The target is S-adenosylmethionine decarboxylase proenzyme from Pseudomonadota.

Target sequence: MMQGAYSPGTHVILDFWDAVGLADFSFIASAMRDAARACSATVLDIRLHQFGGEGGVTGVALLAESHISIHTWPEMGYAALDVFMCGACDAQKAIEPLTHAFKPARHNITILTRGDV

Starting nanobody, numbered sequentially along the chain: QVQLVESGGGLVQAGGSLRLSCAVSGRTFGLVINGWFRQAPGKEREFVAGILVKSGITYVADSAKGRFTISRDNAKNSVYLQMDSLKPEDTALYYCAAAKEFNQDSLDPPSGYDYWGQGTQVTVSS

Predicted starting complex, target first:
């Protein structure tokens, strides 16, 4: 039985500057999995690609509830992330674990409601 | 179709405390942030504190840091501003605000908020 009626999705967009771990493939995958757990989301698959040995990482965590995506630029200390989840999940709960994992010196958070009718 | 109703204002002596409440009702799905603003006579409306609805992350203006605490009761759909160590310069009309979008760079401007209450007066005497 579905929980409640339709509700809008939440899209959390994160910009991290001077962050750490941006070339660490396994660390990034673990951080994405932990963020999904904090949102009570179910991970279906995680697909990451690393550009060269110490290059940036791009990829997605596919969730039953939508997705988390990341693209890192280790050479600039910058990571672009987004967390999109249907209204049953709490995408905002990804903010603290991602921030604590990547330890950016500066960050920006944008939150959008998607599908508000 | 989001309604915000503030309460808890009043007259208090400097050094005292007040707790403001904001009841949030109507079509509240998709609200992502609640905030408190204030406006002193002859001044522009200024940000006091904000709270992200689901995560509970809070933001507090420098002028209120250490003295004011914002919180939210999700079961009651209510937002609170605990104001301690009040000063005469805290005298203002206090507004509850909310939005269905949040950008951290737009936290402070009133234009970043879609819904507003009518305000509750706080007067701090010396």
């Amino acid at each position: 039985m579905m929980q409640g009626a339709y509700s809008p999705g939440t899209h959390v967009i994160l910009d991290f500057w001077d962050a750490v771990g941006l070339a660490d493939f396994s660390f990034i995958a673990s951080a994405m999995r932990d963020a999904a757990r904090a949102c009570s989301a179910t991970v279906l698959d995680i697909r990451l690609h690393q550009f060269g040995g110490e290059g940036g990482v791009t990829g997605v965590a596919l969730l039953a509830e939508s997705h988390i995506s990341i693209h890192t630029w280790p050479e600039m200390g910058y990571a672009a992330l987004d967390v999109f989840m249907c209204g049953a999940c709490d995408a905002q709960k990804a903010i603290e674990p991602l921030t604590h994992a990547f330890k950016p010196a500066r960050h920006n958070i944008t939150i959008l409601t998607r599908g508000d009718v | 179709q989001v309604q915000l109703v503030e309460s808890g204002g009043g007259l208090v002596q400097a050094g005292g405390s007040l707790r403001l409440s904001c009841a949030v009702s109507g079509r509240t799905f998709g609200l992502v942030i609640n905030g408190w603003f204030r406006q002193a006579p002859g001044k522009e409306r200024e940000f006091v504190a904000g709270i992200l609805v689901k995560s509970g992350i809070t933001y507090v203006a420098d002028s209120a840091k250490g003295r004011f605490t914002i919180s939210r009761d999700n079961a009651k759909n209510s937002v609170y501003l605990q104001m301690d160590s009040l000063k005469p310069e805290d005298t203002a009309l206090y507004y509850c605000a909310a939005a269905k979008e949040f950008n951290q760079d737009s936290l402070d401007p009133p234009s970043g908020y879609d819904y507003w209450g009518q305000g509750t007066q706080v007067t701090v005497s010396s």

All structures and binding outcomes here are computational estimates, and none has been measured.

## Variant 1

F29→L + V32→A + L52→F + S55→R ranks far worse than the starting nanobody, which remains the parent. In the parent, F29 rests against target S7 and P8, V32 and L52 meet target I111, and S55 hydrogen-bonds to target Q92. Larger side chains at 52 and 55 may crowd this patch, but the variant cannot be placed reliably enough to check.

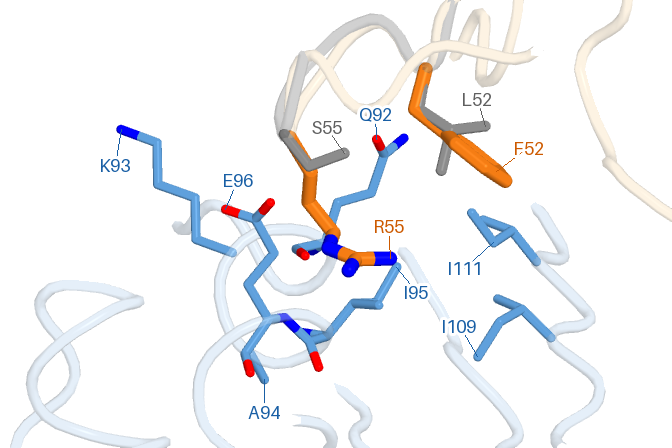
S55→R and L52→F overlaid on the parent's pose near target Q92 and I111, with old side chains gray, new ones orange and target residues blue. Only one of the repeated predictions is pictured each time, with dashes for its possible hydrogen bonds; the discussion ignores those that don't recur across predictions.

## Variant 2

G30→Q + L52→M + S55→Y + E101→H is expected to reduce affinity sharply. The parent's G30 backbone bonds to target T113, and its E101 lies against target L112. No dependable binding mode emerges, and although 52 and 55 are again involved, any of the swaps could be responsible.

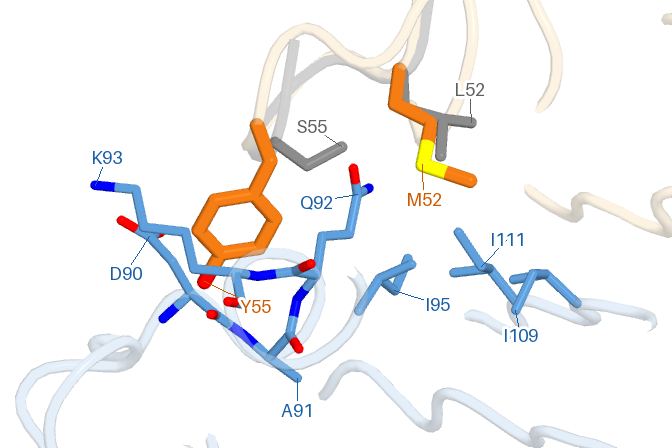
S55→Y and L52→M overlaid on the parent's pose near target Q92, I109 and I111.

## Variant 3

I57→K + K100→V + N103→Q ranks much worse. In the parent, I57 covers target I95 and E96, K100 forms a salt bridge with target D116, and N103 bonds to target T110. Valine cannot supply that salt bridge, a plausible cost, though the new geometry is uncertain.

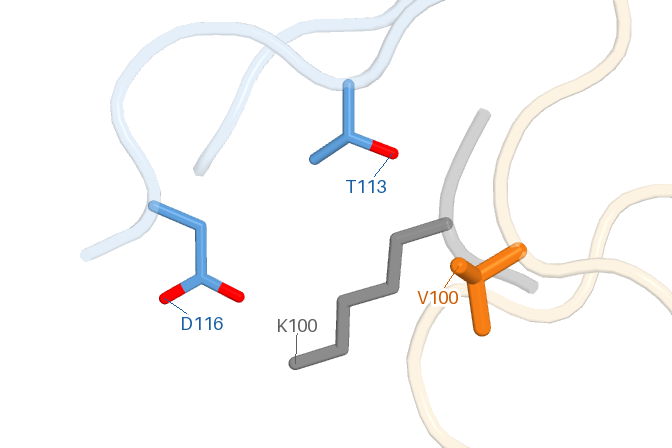
K100→V beside target T113 and D116.

## Variant 4

With R27→Y + K100→V + Q104→L, predicted affinity falls steeply. Binder R27 and K100 both pair with target D116 in the parent, while binder Q104 runs along target N108 and I109. Removing both positive charges could explain why no convincing complex forms, but the leucine may contribute too.

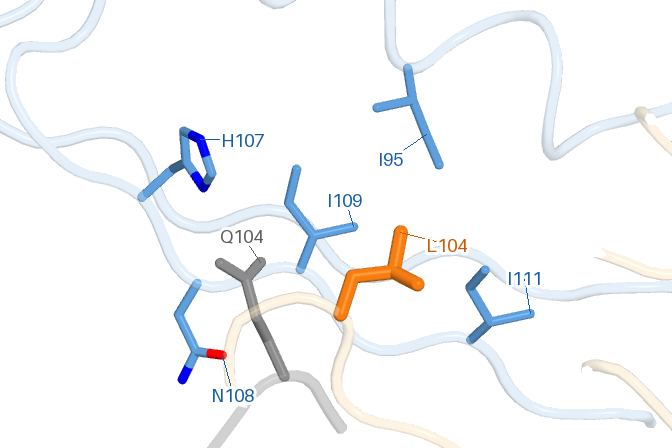
Q104→L near target H107, N108 and I109.

## Variant 5

V53→T ranks far better and becomes the parent. This CDR2 valine only grazes target Q92, whereas threonine hydrogen-bonds to it. The two side chains are similar in size and branching, so the gain likely comes from giving the glutamine a polar partner without demanding extra room.

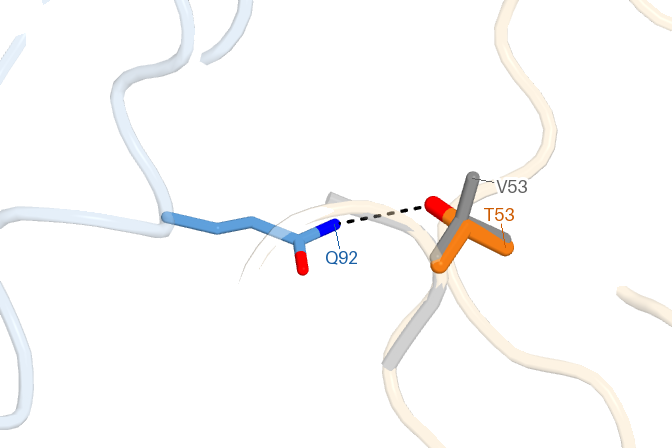
V53→T beside target Q92.

## Variant 6

R27→M + S55→K + E101→N ranks far below the new parent. The swaps remove an arginine that pairs with target D116, lengthen the serine beside target Q92 and alter the neighbor of target L112. Without a trustworthy placement, their effects cannot be separated.

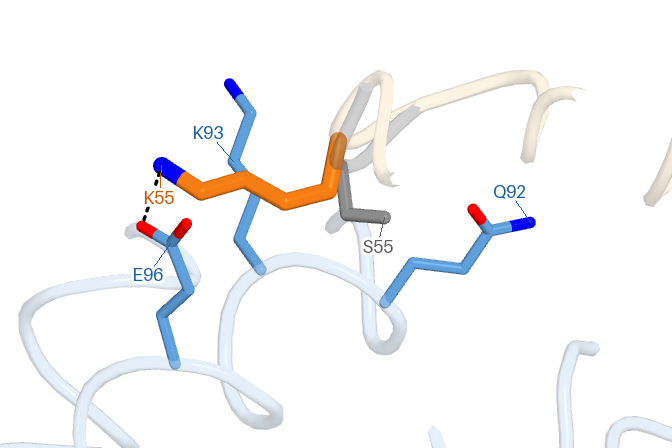
S55→K near target Q92, K93 and E96.

## Variant 7

G30→E + E101→K + N103→R leaves the ranking essentially unchanged, so the parent stays. Binder E30 keeps the backbone bond to target T113 despite approaching the similarly charged target D116. Binder K101 still lies against target L112, and R103, like the asparagine in this parent, only brushes the surface. Position 101 seems to tolerate either charge.

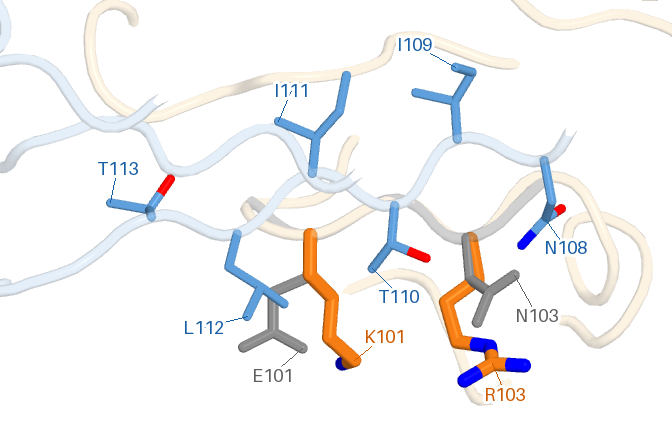
E101→K and N103→R along target N108 through T113.

## Variant 8

F29→M + S55→Q + Y59→D + E101→I is expected to reduce affinity greatly. The parent's Y59 has no persistent contact, but the other positions meet target S7, P8, Q92 and L112. Once more a larger residue at 55 accompanies an unresolved complex, suggesting limited space there.

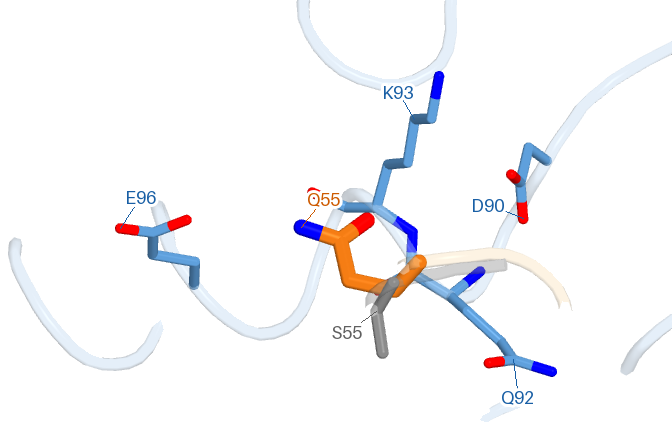
S55→Q near target D90, Q92, K93 and E96.

## Variant 9

R27→K + L52→P + K54→R + S55→F ranks much worse. The parent's L52 touches target I111, and its K54 and S55 both bond to target Q92 through the backbone. Proline might distort CDR2 and phenylalanine might crowd it, but there is no reliable model of the new contacts.

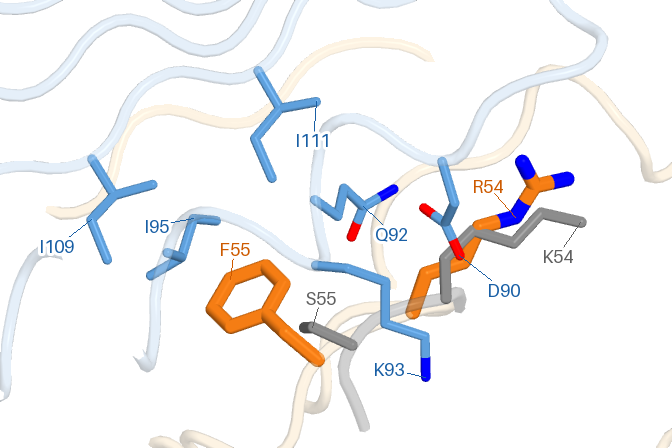
S55→F and K54→R near target D90, Q92 and K93.

## Variant 10

S55→A + E101→Y + D105→N + S106→T is expected to enhance affinity, and all four swaps carry forward. Binder A55 keeps its backbone bond and close fit to target Q92, so the serine hydroxyl appears dispensable. Binder Y101 spreads over target T110 as well as L112. Binder position 105 loses a backbone bond to target N108, and 106 has no lasting contact either way. The broader tyrosine contact may help, but no swap is isolated.

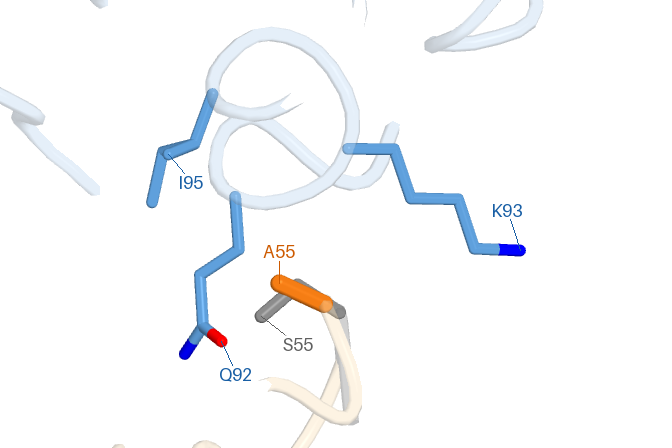
S55→A beside target Q92, K93 and I95.

## Variant 11

I33→V ranks about level with the parent and is not kept. Neither side chain at this CDR1 position engages the target consistently. Binder Q104 gains contact with target I109, without evident benefit.

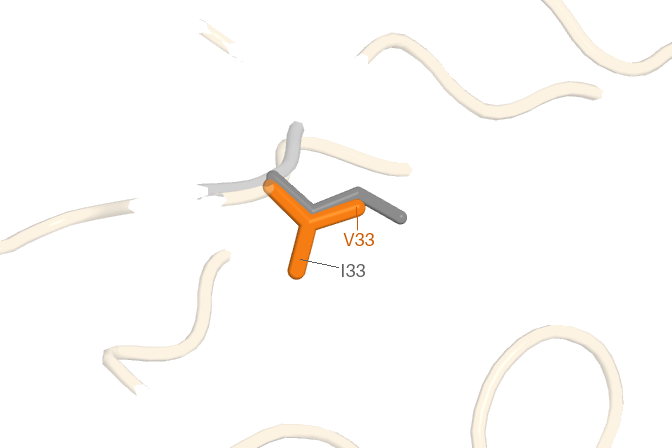
I33→V, with no target residue near enough to draw.

## Variant 12

F102→L causes a large drop in predicted affinity. This CDR3 phenylalanine spans target I109 and I111. Leucine retains the backbone pairing and side-chain contact with I111 but no longer reaches I109. Alternate residues on a strand face the same way, and the ring probably covers this hydrophobic pair as leucine cannot. New contacts from binder Q104 and N105 do not compensate.

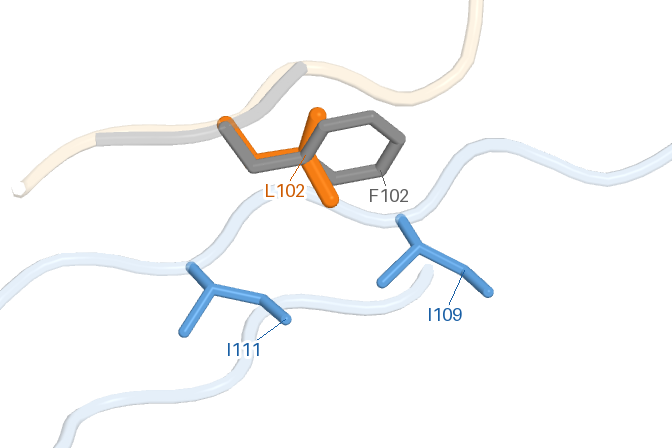
F102→L beside target I109 and I111.

## Variant 13

F29→W + G30→S + Y59→K + Q104→R ranks worse. Binder W29 touches target D116 as well as P8, S30 preserves the backbone bond to target T113, and K59 loses a marginal contact with target I109. Binder R104 bonds to target N108 and gives up glutamine's bond to the target I109 backbone. That trade may loosen CDR3's hold on the strand, though it is not tested alone.

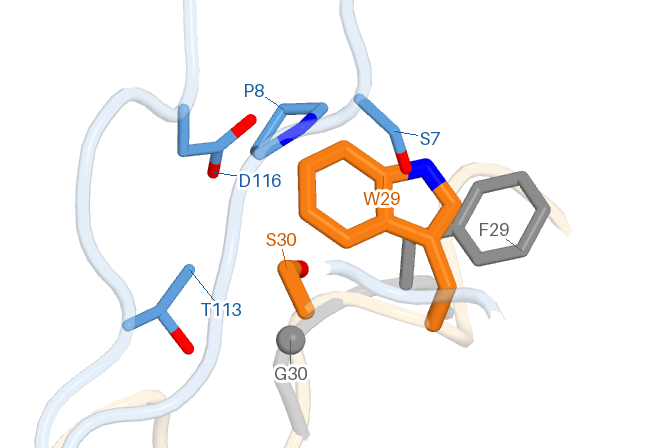
F29→W and G30→S near target S7, P8, T113 and D116.

## Variant 14

I33→V + N34→D + D108→Y makes no appreciable difference to the ranking, and the parent is retained. None of these binder positions holds a stable target contact before or after, which fits the result.

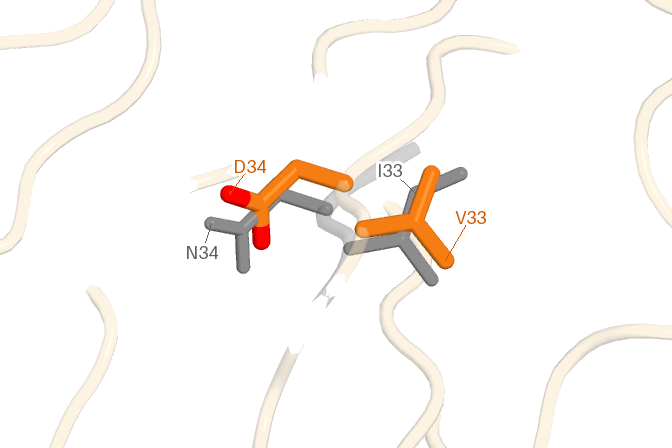
I33→V and N34→D, with no target residue in drawing range.

## Variant 15

F29→S + I33→V + P109→L ranks better and takes over as parent. Binder S29 still touches target P8, while binder V33 and L109 make no sustained contact. Elsewhere, binder Q104 settles against target I109 and binder N105 bonds to target N108. Both contacts also appear in variant 12, so they do not clearly explain the gain. Since I33→V alone is neutral, the benefit probably involves one or both of the other swaps.

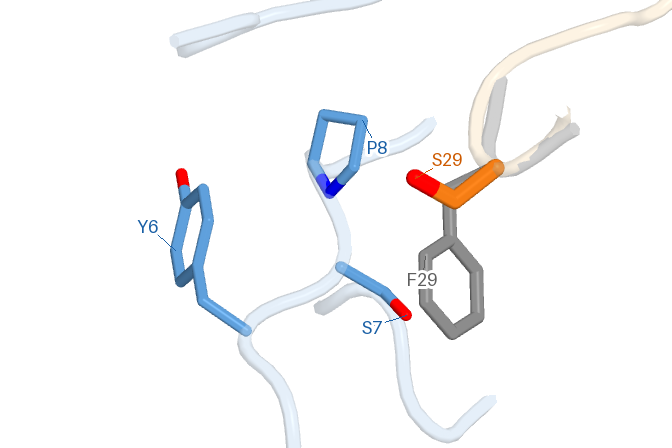
F29→S near target Y6, S7 and P8.

## Variant 16

L52→Q + K54→S + N103→Y + N105→L is expected to reduce affinity substantially. Binder Q52 puts a polar amide against hydrophobic target I111, while binder S54 gains bonds to target D90 and K93. Binder Y103 and L105 still touch target T110 and N108, respectively, but no longer hydrogen-bond to them. Binder V32 also loses its backbone bond to target Q92, and binder Y101 leaves target T110. The losses and the polar mismatch plausibly outweigh the new contacts.

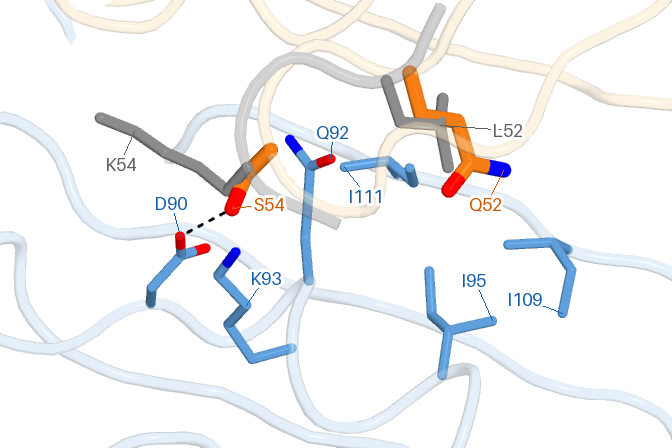
K54→S and L52→Q near target D90, Q92, K93 and I111.

## The final design

Variant 15 is the best overall and ranks far better than the start. It carries F29→S + I33→V + V53→T + S55→A + E101→Y + D105→N + S106→T + P109→L.

Final sequence: QVQLVESGGGLVQAGGSLRLSCAVSGRTSGLVVNGWFRQAPGKEREFVAGILTKAGITYVADSAKGRFTISRDNAKNSVYLQMDSLKPEDTALYYCAAAKYFNQNTLDLPSGYDYWGQGTQVTVSS

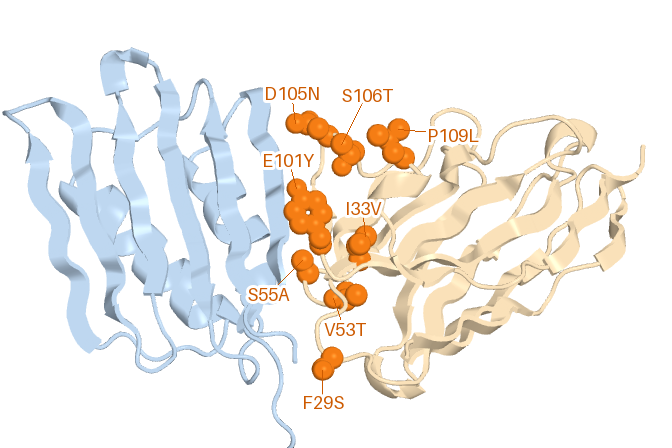
The final complex, with the target pale blue, the binder pale orange and side chains that differ from the start as orange spheres.

The predictions favor a binder that lays CDR3 along the target strand from N108 to T113 and fits CDR2 closely around target Q92. The clearest evidence comes from single swaps: a compact hydrogen-bonding threonine at binder 53 for target Q92, and phenylalanine at binder 102 to cover target I109 and I111.

Combined swaps give weaker support for a small residue at binder 55, hydrophobic side chains at 52 and 57, and lysine at 100 facing target D116, with R27 also worth retaining. They likewise favor amides at binder 103 to 105 that can bond to the strand. Binder positions 29 and 101 look more permissive, with serine and tyrosine in the top design.

The main swap to avoid is F102→L. Bulk at 55, replacing L52 and removing the charge of K100 also accompany much lower predicted affinity every time they appear, though always alongside other swaps.